Q: What are the two sequences?

A: The target is a DUF371 domain-containing protein from Thermoprotei, possibly just one domain of it: MSLCNSWFCIEIVKFRGHRNIRATHKTTLEITKDKELTPRGDCIIGVSADKALHDFSERFRKLVSNSDSKLLVMVISDKGNYDIVSAEGHPKLSYTDENKIIIRKSTYIAGNTAGIKSNKSAIDINRKLINDLREGSEGLAIFIVIRKS

The starting minibinder is: DDDDEDFEEAAEAFGDKLEDFARSHGVDDDDPDAFAELVFTPAFHKFLAKQARRLPGFSSSQRLKLAQ

Co-folded model of the target and the binder:
Amino acid sequence: MSLCNSWFCIEIVKFRGHRNIRATHKTTLEITKDKELTPRGDCIIGVSADKALHDFSERFRKLVSNSDSKLLVMVISDKGNYDIVSAEGHPKLSYTDENKIIIRKSTYIAGNTAGIKSNKSAIDINRKLINDLREGSEGLAIFIVIRKS
Amino acid sequence: DDDDEDFEEAAEAFGDKLEDFARSHGVDDDDPDAFAELVFTPAFHKFLAKQARRLPGFSSSQRLKLAQ
């Protein structure tokens, strides 16, 4: 039962909102397995995630480790507000982190980096969606990796 | 544990619906560049949101409501 074919894979992450979500960070956004969040965690848009990057399928991780690959991430609340983030894959993306998923506007790569050269960070996410999450809504993050050619 | 199997089945159907959407918009399975262009369109985003709202682990929130 694969969510993959030869040119795209899908991974779906379930998470919860939290009253301390601010989502004001200018260069990253983060979804974490951590259940607790203080207001200092300003890149975090979701907590209590059921997956981190290490939990993504091997086929997803293989596809995203190409410089030609594109990543689309839909973030959506249980009230239906959503946003779309685009980013790029890279051969050095390892998807080894067991706790966090971070999308970056920069080209910085660590084990928790899901994608680089993102068009959006936490501050750019739809404020209606962020407000839903601050009010305790559940959320989904739907990752679609696409390899060109 | 038991809820994960229902979600997994829904996720497979979700993938099939994405493929059907692509075909209905003239994208062949063997044209990944056309699919890549499609997924960044507003029409695809609206379709994706519609399908996402129907995923069972999302609309139910039984774990959150029940203190048991």

Q: Where does the binder sit?

A: Its three helices cover a largely hydrophobic face of the target's strands, including I10, I12, L72, M74, I76, L140, I142, I144 and I146, with target W7 on a nearby loop. All structures and binding effects here are computed, and none is measured. Each variant is compared with the reference, the best design so far.

Q: True or false: compared with the start, H45F with P56M changes predicted binding very little.

A: False; predicted binding improves. Both sit in helix 3. H45 touches target I84, while the more hydrophobic F45 also reaches L72. P56 has no steady contact, whereas M56 lies against target S77, D78 and E138 through L140. Either could help by covering more surface, and removing proline may also favor the helix. This variant becomes the reference.

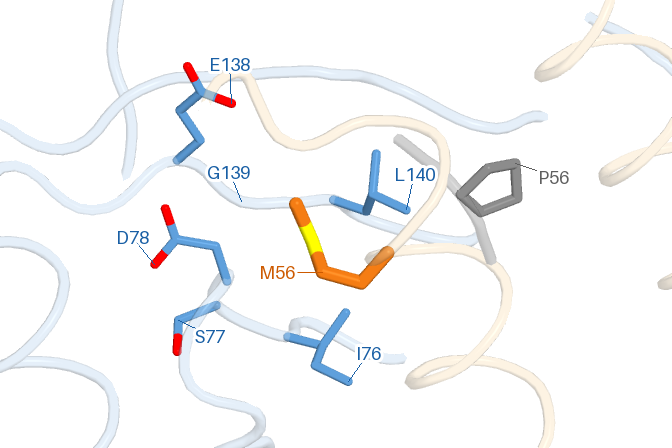
P56M near target S77, D78 and L140, with the old side chain in gray (overlaid on the new pose), the new one in orange and target residues in blue. Only one of the repeated predictions is pictured each time, with dashes for its possible hydrogen bonds; the discussion ignores those that don't recur across predictions.

Q: Is the predicted effect of E19Q with S59G on affinity positive, negative, or null?

A: Null, so the reference stays. In helix 1, Q19 gives up the glutamate's hydrogen bond to target N5 and its contact with W7. In helix 3, G59 loses the serine's contact with target L140. Those interactions may be minor, or offset by new packing elsewhere.

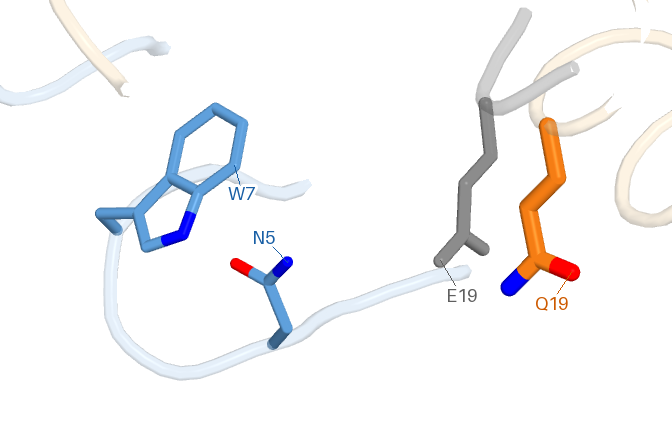
E19Q beside target N5 and W7.

Q: How does V39L with L55W look for binding?

A: Unremarkable, with predicted binding unchanged, and neither is kept. In helix 2, L39 meets target I146 just as valine does. In helix 3, W55 keeps the leucine's contacts with target I12 and L140 and adds I142, but binder F14 loses I142. The bulk may simply redistribute packing.

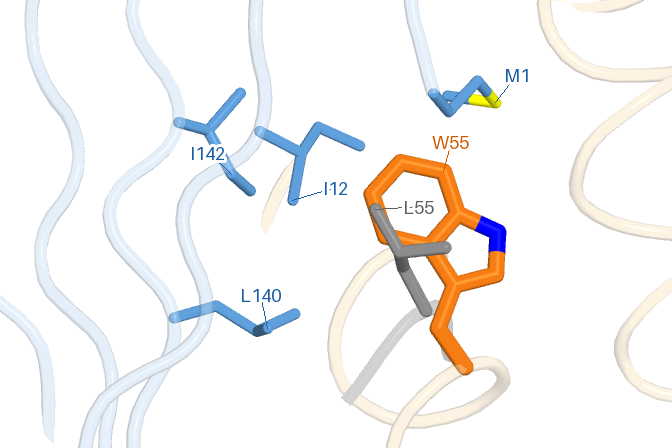
L55W among target I12, L140 and I142.

Q: Does predicted binding survive E12L with L55R intact?

A: No, it weakens, and the pair is dropped. In helix 1, L12 loses the glutamate's contact with target L3. R55 still meets target I12 but no longer L140. A charge probably suits this hydrophobic patch poorly, though either mutation could be responsible.

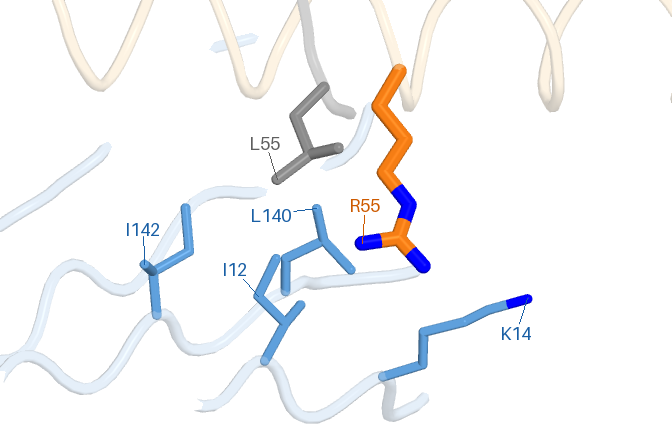
L55R near target I12, K14, L140 and I142.

Q: Is the F45Y variant likely to gain or lose affinity?

A: Likely neither; predicted affinity holds. Both rings rest on target L72 and I84, and the added hydroxyl seems to be tolerated without contributing. The reference keeps F45.

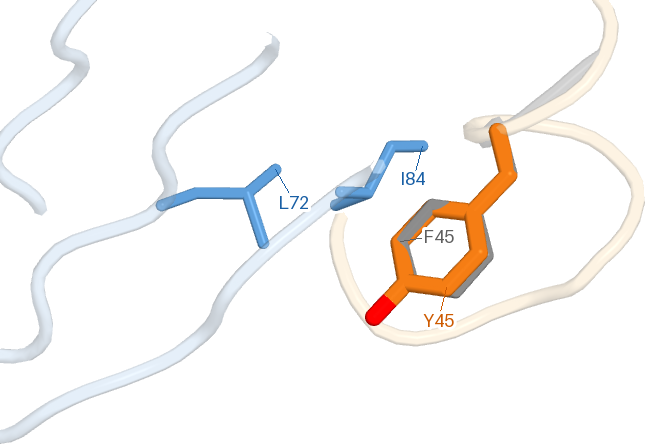
F45Y against target L72 and I84.

Q: True or false: F35Y changes predicted binding very little.

A: False; predicted binding deteriorates, so F35 stays. From helix 2, phenylalanine nestles among target W7, F8 and I146, while tyrosine retains only W7. Binder E19 also loses its hydrogen bond to target N5. A hydroxyl is probably hard to accommodate in this nonpolar cluster.

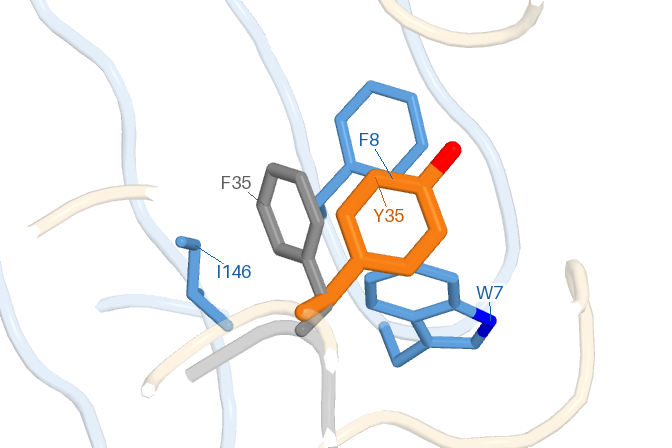
F35Y with target W7, F8 and I146.

Q: Is the expected effect of S59Y positive, negative, or null?

A: Positive. Serine touches only target L140, while tyrosine also spans K14 and E138. The ring plausibly covers the nonpolar stems of those charged side chains. Binder S61 loses a hydrogen bond to target E138, but binder R63 moves against that residue. Y59 joins the reference.

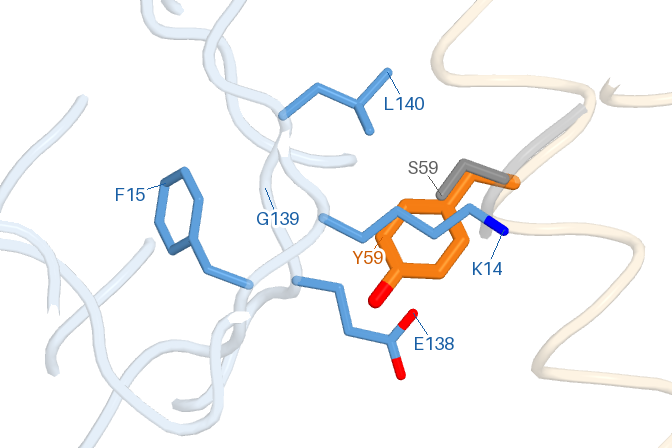
S59Y near target K14, E138 and L140.

Q: How does V39Y with L48I look?

A: Poor; predicted binding deteriorates, and both are set aside. Y39 keeps the valine's contact with target I146, adds K70 and L72, and hydrogen-bonds to the L72 backbone. In helix 3, I48 keeps target M74 but loses I144. Isoleucine's branching may fit less well, or the large ring may shift the binder. More contacts at one position do not ensure a gain.

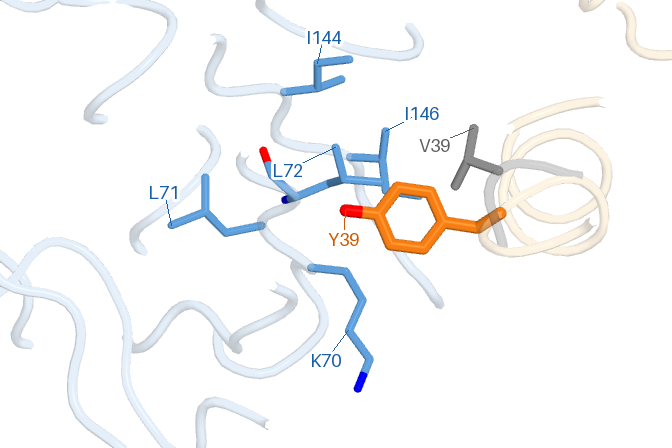
V39Y beside target K70, L72 and I146.

Q: Does computed binding survive F7N with R23Q intact?

A: No, it weakens, and the reference stands. Both are in helix 1. F7 lies on target K14 and L140, whereas N7 only grazes M1. Q23 loses the arginine's contact with target W7. Replacing a large nonpolar ring with a small amide is a plausible cost, but the two effects are not separated.

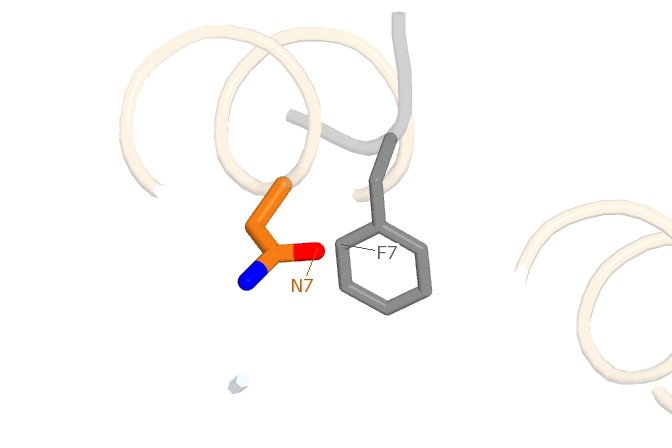
F7N, with the old binder overlaid on the new pose.

Q: Is A49G with A52N likely to gain or lose affinity?

A: Likely to lose a great deal, so neither is kept. In the reference's helix 3, A49 sits against target Y82 and A52 against M74 and I76. The variant has no reliably predicted pose, so its contacts cannot be read. Glycine may loosen the helix, and asparagine may be too large and polar for a close fit.

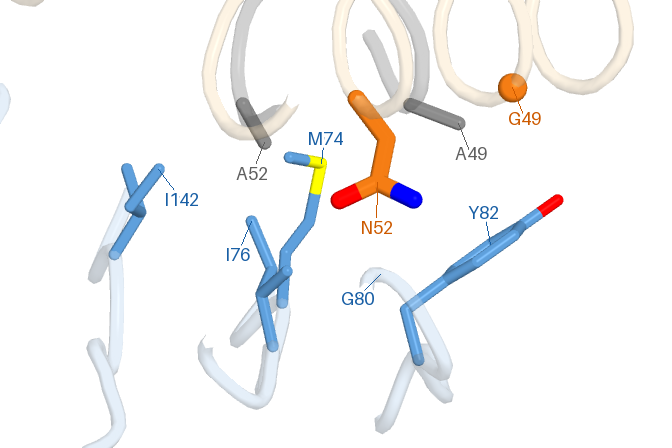
A49G and A52N near target M74, I76 and Y82.

Q: True or false: R23L changes predicted binding very little.

A: True. Leucine leans on target W7 as arginine does, which suggests that this contact does not need the charge. The reference keeps R23.

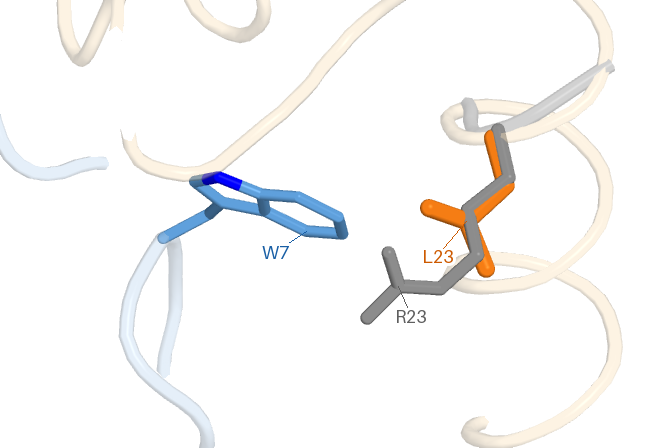
R23L next to target W7.

Q: Is the modelled effect of F35W with Y59M positive, negative, or null?

A: Null, and neither is carried forward. W35 keeps target W7 and F8 but loses I146, which binder A36 picks up. M59 reaches the same target residues as tyrosine: K14, E138 and L140. Reach may matter more than aromaticity at 59, although opposing effects could be cancelling.

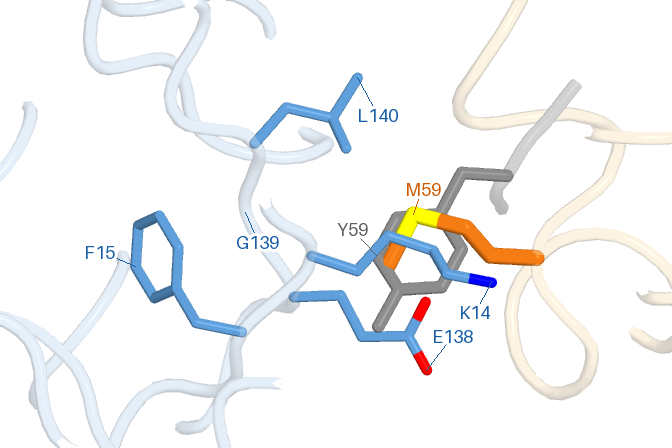
Y59M near target K14, E138 and L140.

Q: How does D33E look for binding?

A: Unremarkable, with predicted binding unchanged, so D33 stays. From helix 2, aspartate hydrogen-bonds to target S149, including its backbone. The longer glutamate merely brushes K148 and S149. These bonds at the end of the target chain seem to add little, perhaps because water competes for them.

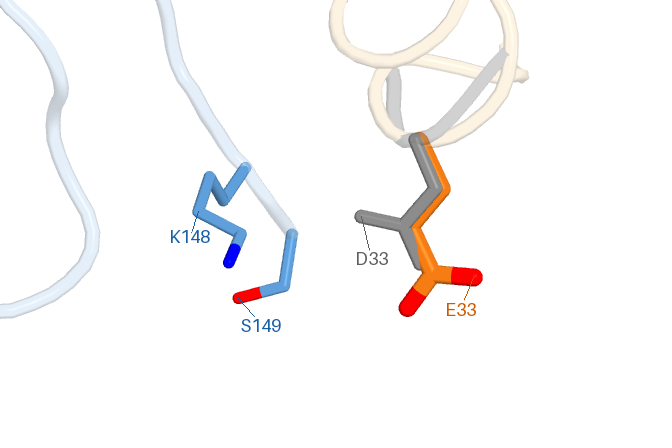
D33E beside target K148 and S149.

Q: Does predicted binding survive E19I with D28V intact?

A: Yes, intact, though without a gain to carry forward. I19 loses the hydrogen bond to target N5, keeps W7 and adds F8. In the loop after helix 1, V28 loses a backbone hydrogen bond to target W7 and hardly meets it. Nonpolar packing may make up for the lost bonds.

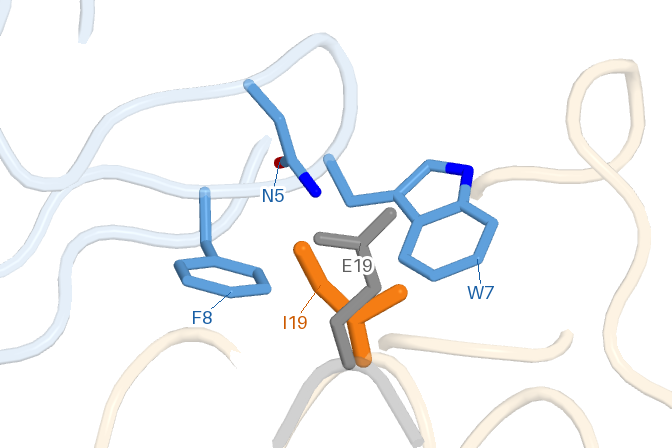
E19I among target N5, W7 and F8.

Q: Is L18I with L55F likely to gain or lose affinity?

A: Likely to gain, and the variant becomes the reference. In helix 1, I18 touches target F8 as leucine does. F55 keeps target I12 and L140 and adds I142. Tryptophan reaches the same residues, but here binder F14 also keeps its hold on I142. Phenylalanine may be the better size, though L18I could share the credit.

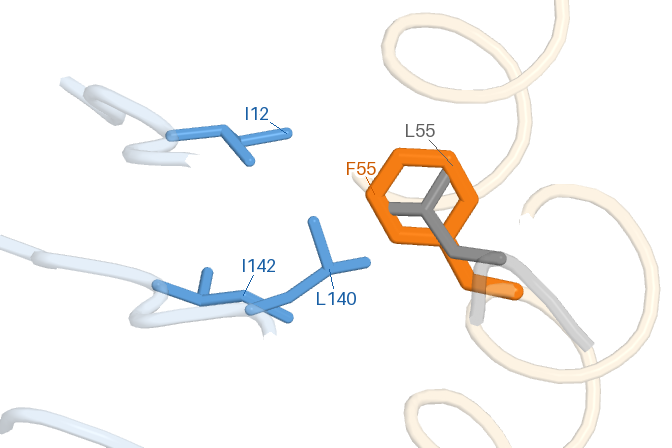
L55F against target I12, L140 and I142.

Q: True or false: A22Y with A49G changes predicted binding very little.

A: False; predicted binding deteriorates sharply, and both are discarded. In helix 1, Y22 adds target F8 to the alanine's contact with W7, but binder E19 loses N5, W7 and F8, perhaps crowded out. G49 only skims target M74 and Y82, where alanine rests on Y82. A49G now appears in two large losses, which casts suspicion on it without isolating it.

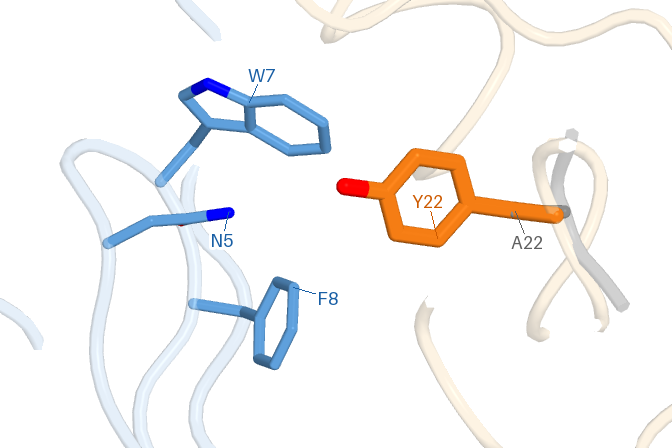
A22Y near target N5, W7 and F8.

Q: Is the predicted effect of Q51E with R53K positive, negative, or null?

A: Null, so the reference stays. Both are in helix 3, where neither Q51 nor E51 steadily contacts the target. K53 preserves the arginine's packing with target I76 and Y82 but loses its hydrogen bond to the G80 backbone. That bond appears dispensable here.

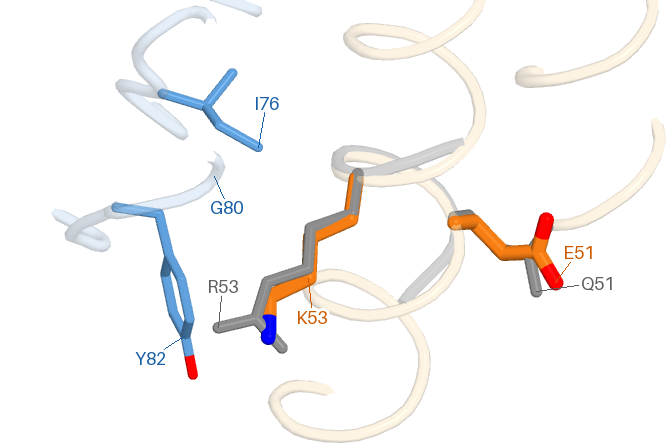
R53K and Q51E, shown with target I76, G80 and Y82.

Q: How does D16E look?

A: Unremarkable, with computed binding unchanged, and it is not kept. In helix 1, aspartate has no lasting target contact and glutamate just grazes target L3. The same charge on a slightly longer side chain probably matters little at the margin.

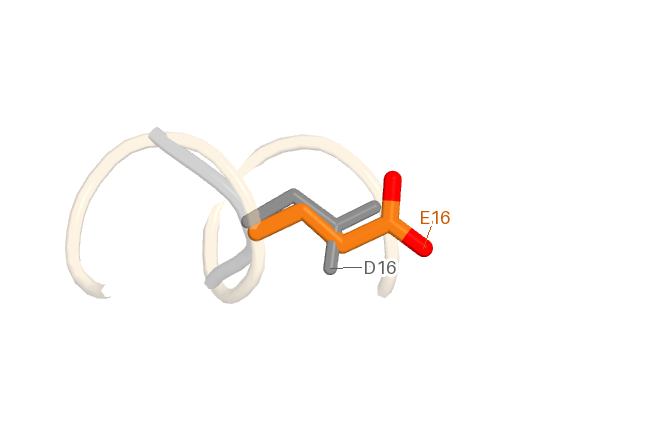
D16E on the binder.

Q: Does predicted binding survive P32A with R53K intact?

A: No, it weakens greatly, and the pair is dropped. P32 in helix 2 rests on target R147, while A32 only brushes W7, I146, R147 and S149. K53 retains only target Y82, and binder E19, R23 and D28 all lose target W7. Since R53K is tolerated alongside Q51E, P32A is the likelier cause. Proline's rigidity may help position the preceding loop.

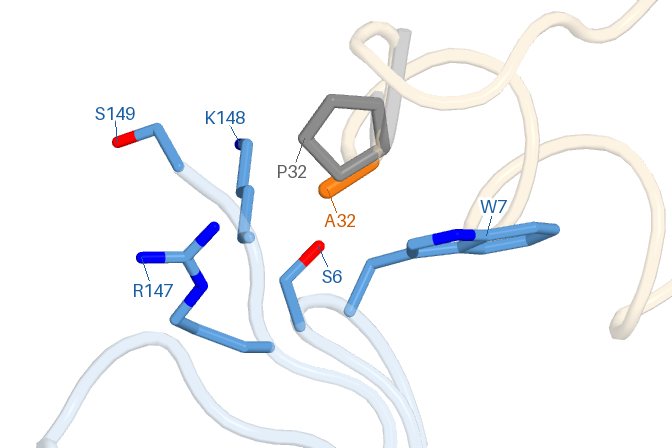
P32A near target W7, R147 and S149.

Q: Which design is best overall?

A: The one carrying L18I, H45F, L55F, P56M and S59Y. Its modelled interface is confident, and its predicted binding is far better than the start's: DDDDEDFEEAAEAFGDKIEDFARSHGVDDDDPDAFAELVFTPAFFKFLAKQARRFMGFYSSQRLKLAQ

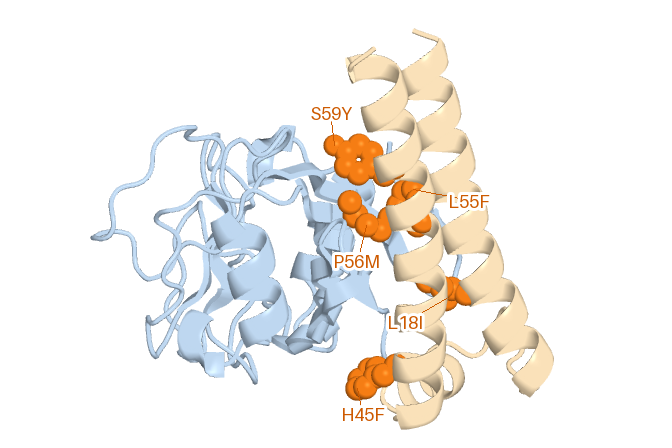
The final complex, with the target in pale blue, the binder in pale orange and side chains that differ from the start as orange spheres.

Q: What does this target want from a binder?

A: The predictions favor broad nonpolar coverage of its strands. Along binder helix 3, that means a ring at 45 over target L72 and I84, leucine at 48 over M74 and I144, and alanines at 49 and 52 where the fit looks close. Further along, they favor phenylalanine at 55 on target I12, L140 and I142, methionine at 56, and a far-reaching side chain such as tyrosine at 59. Elsewhere they favor keeping binder F7 against target L140, F35 among target W7, F8 and I146, and P32 in helix 2. The hydrogen bonds from binder positions 19, 33 and 53 look more negotiable.

The clearest thing to avoid is tyrosine at 35. The predictions also caution against glycine at 49, alanine at 32, asparagine at 7 or 52, arginine at 55 and tyrosine at 22 or 39, though each of those appears only alongside another mutation.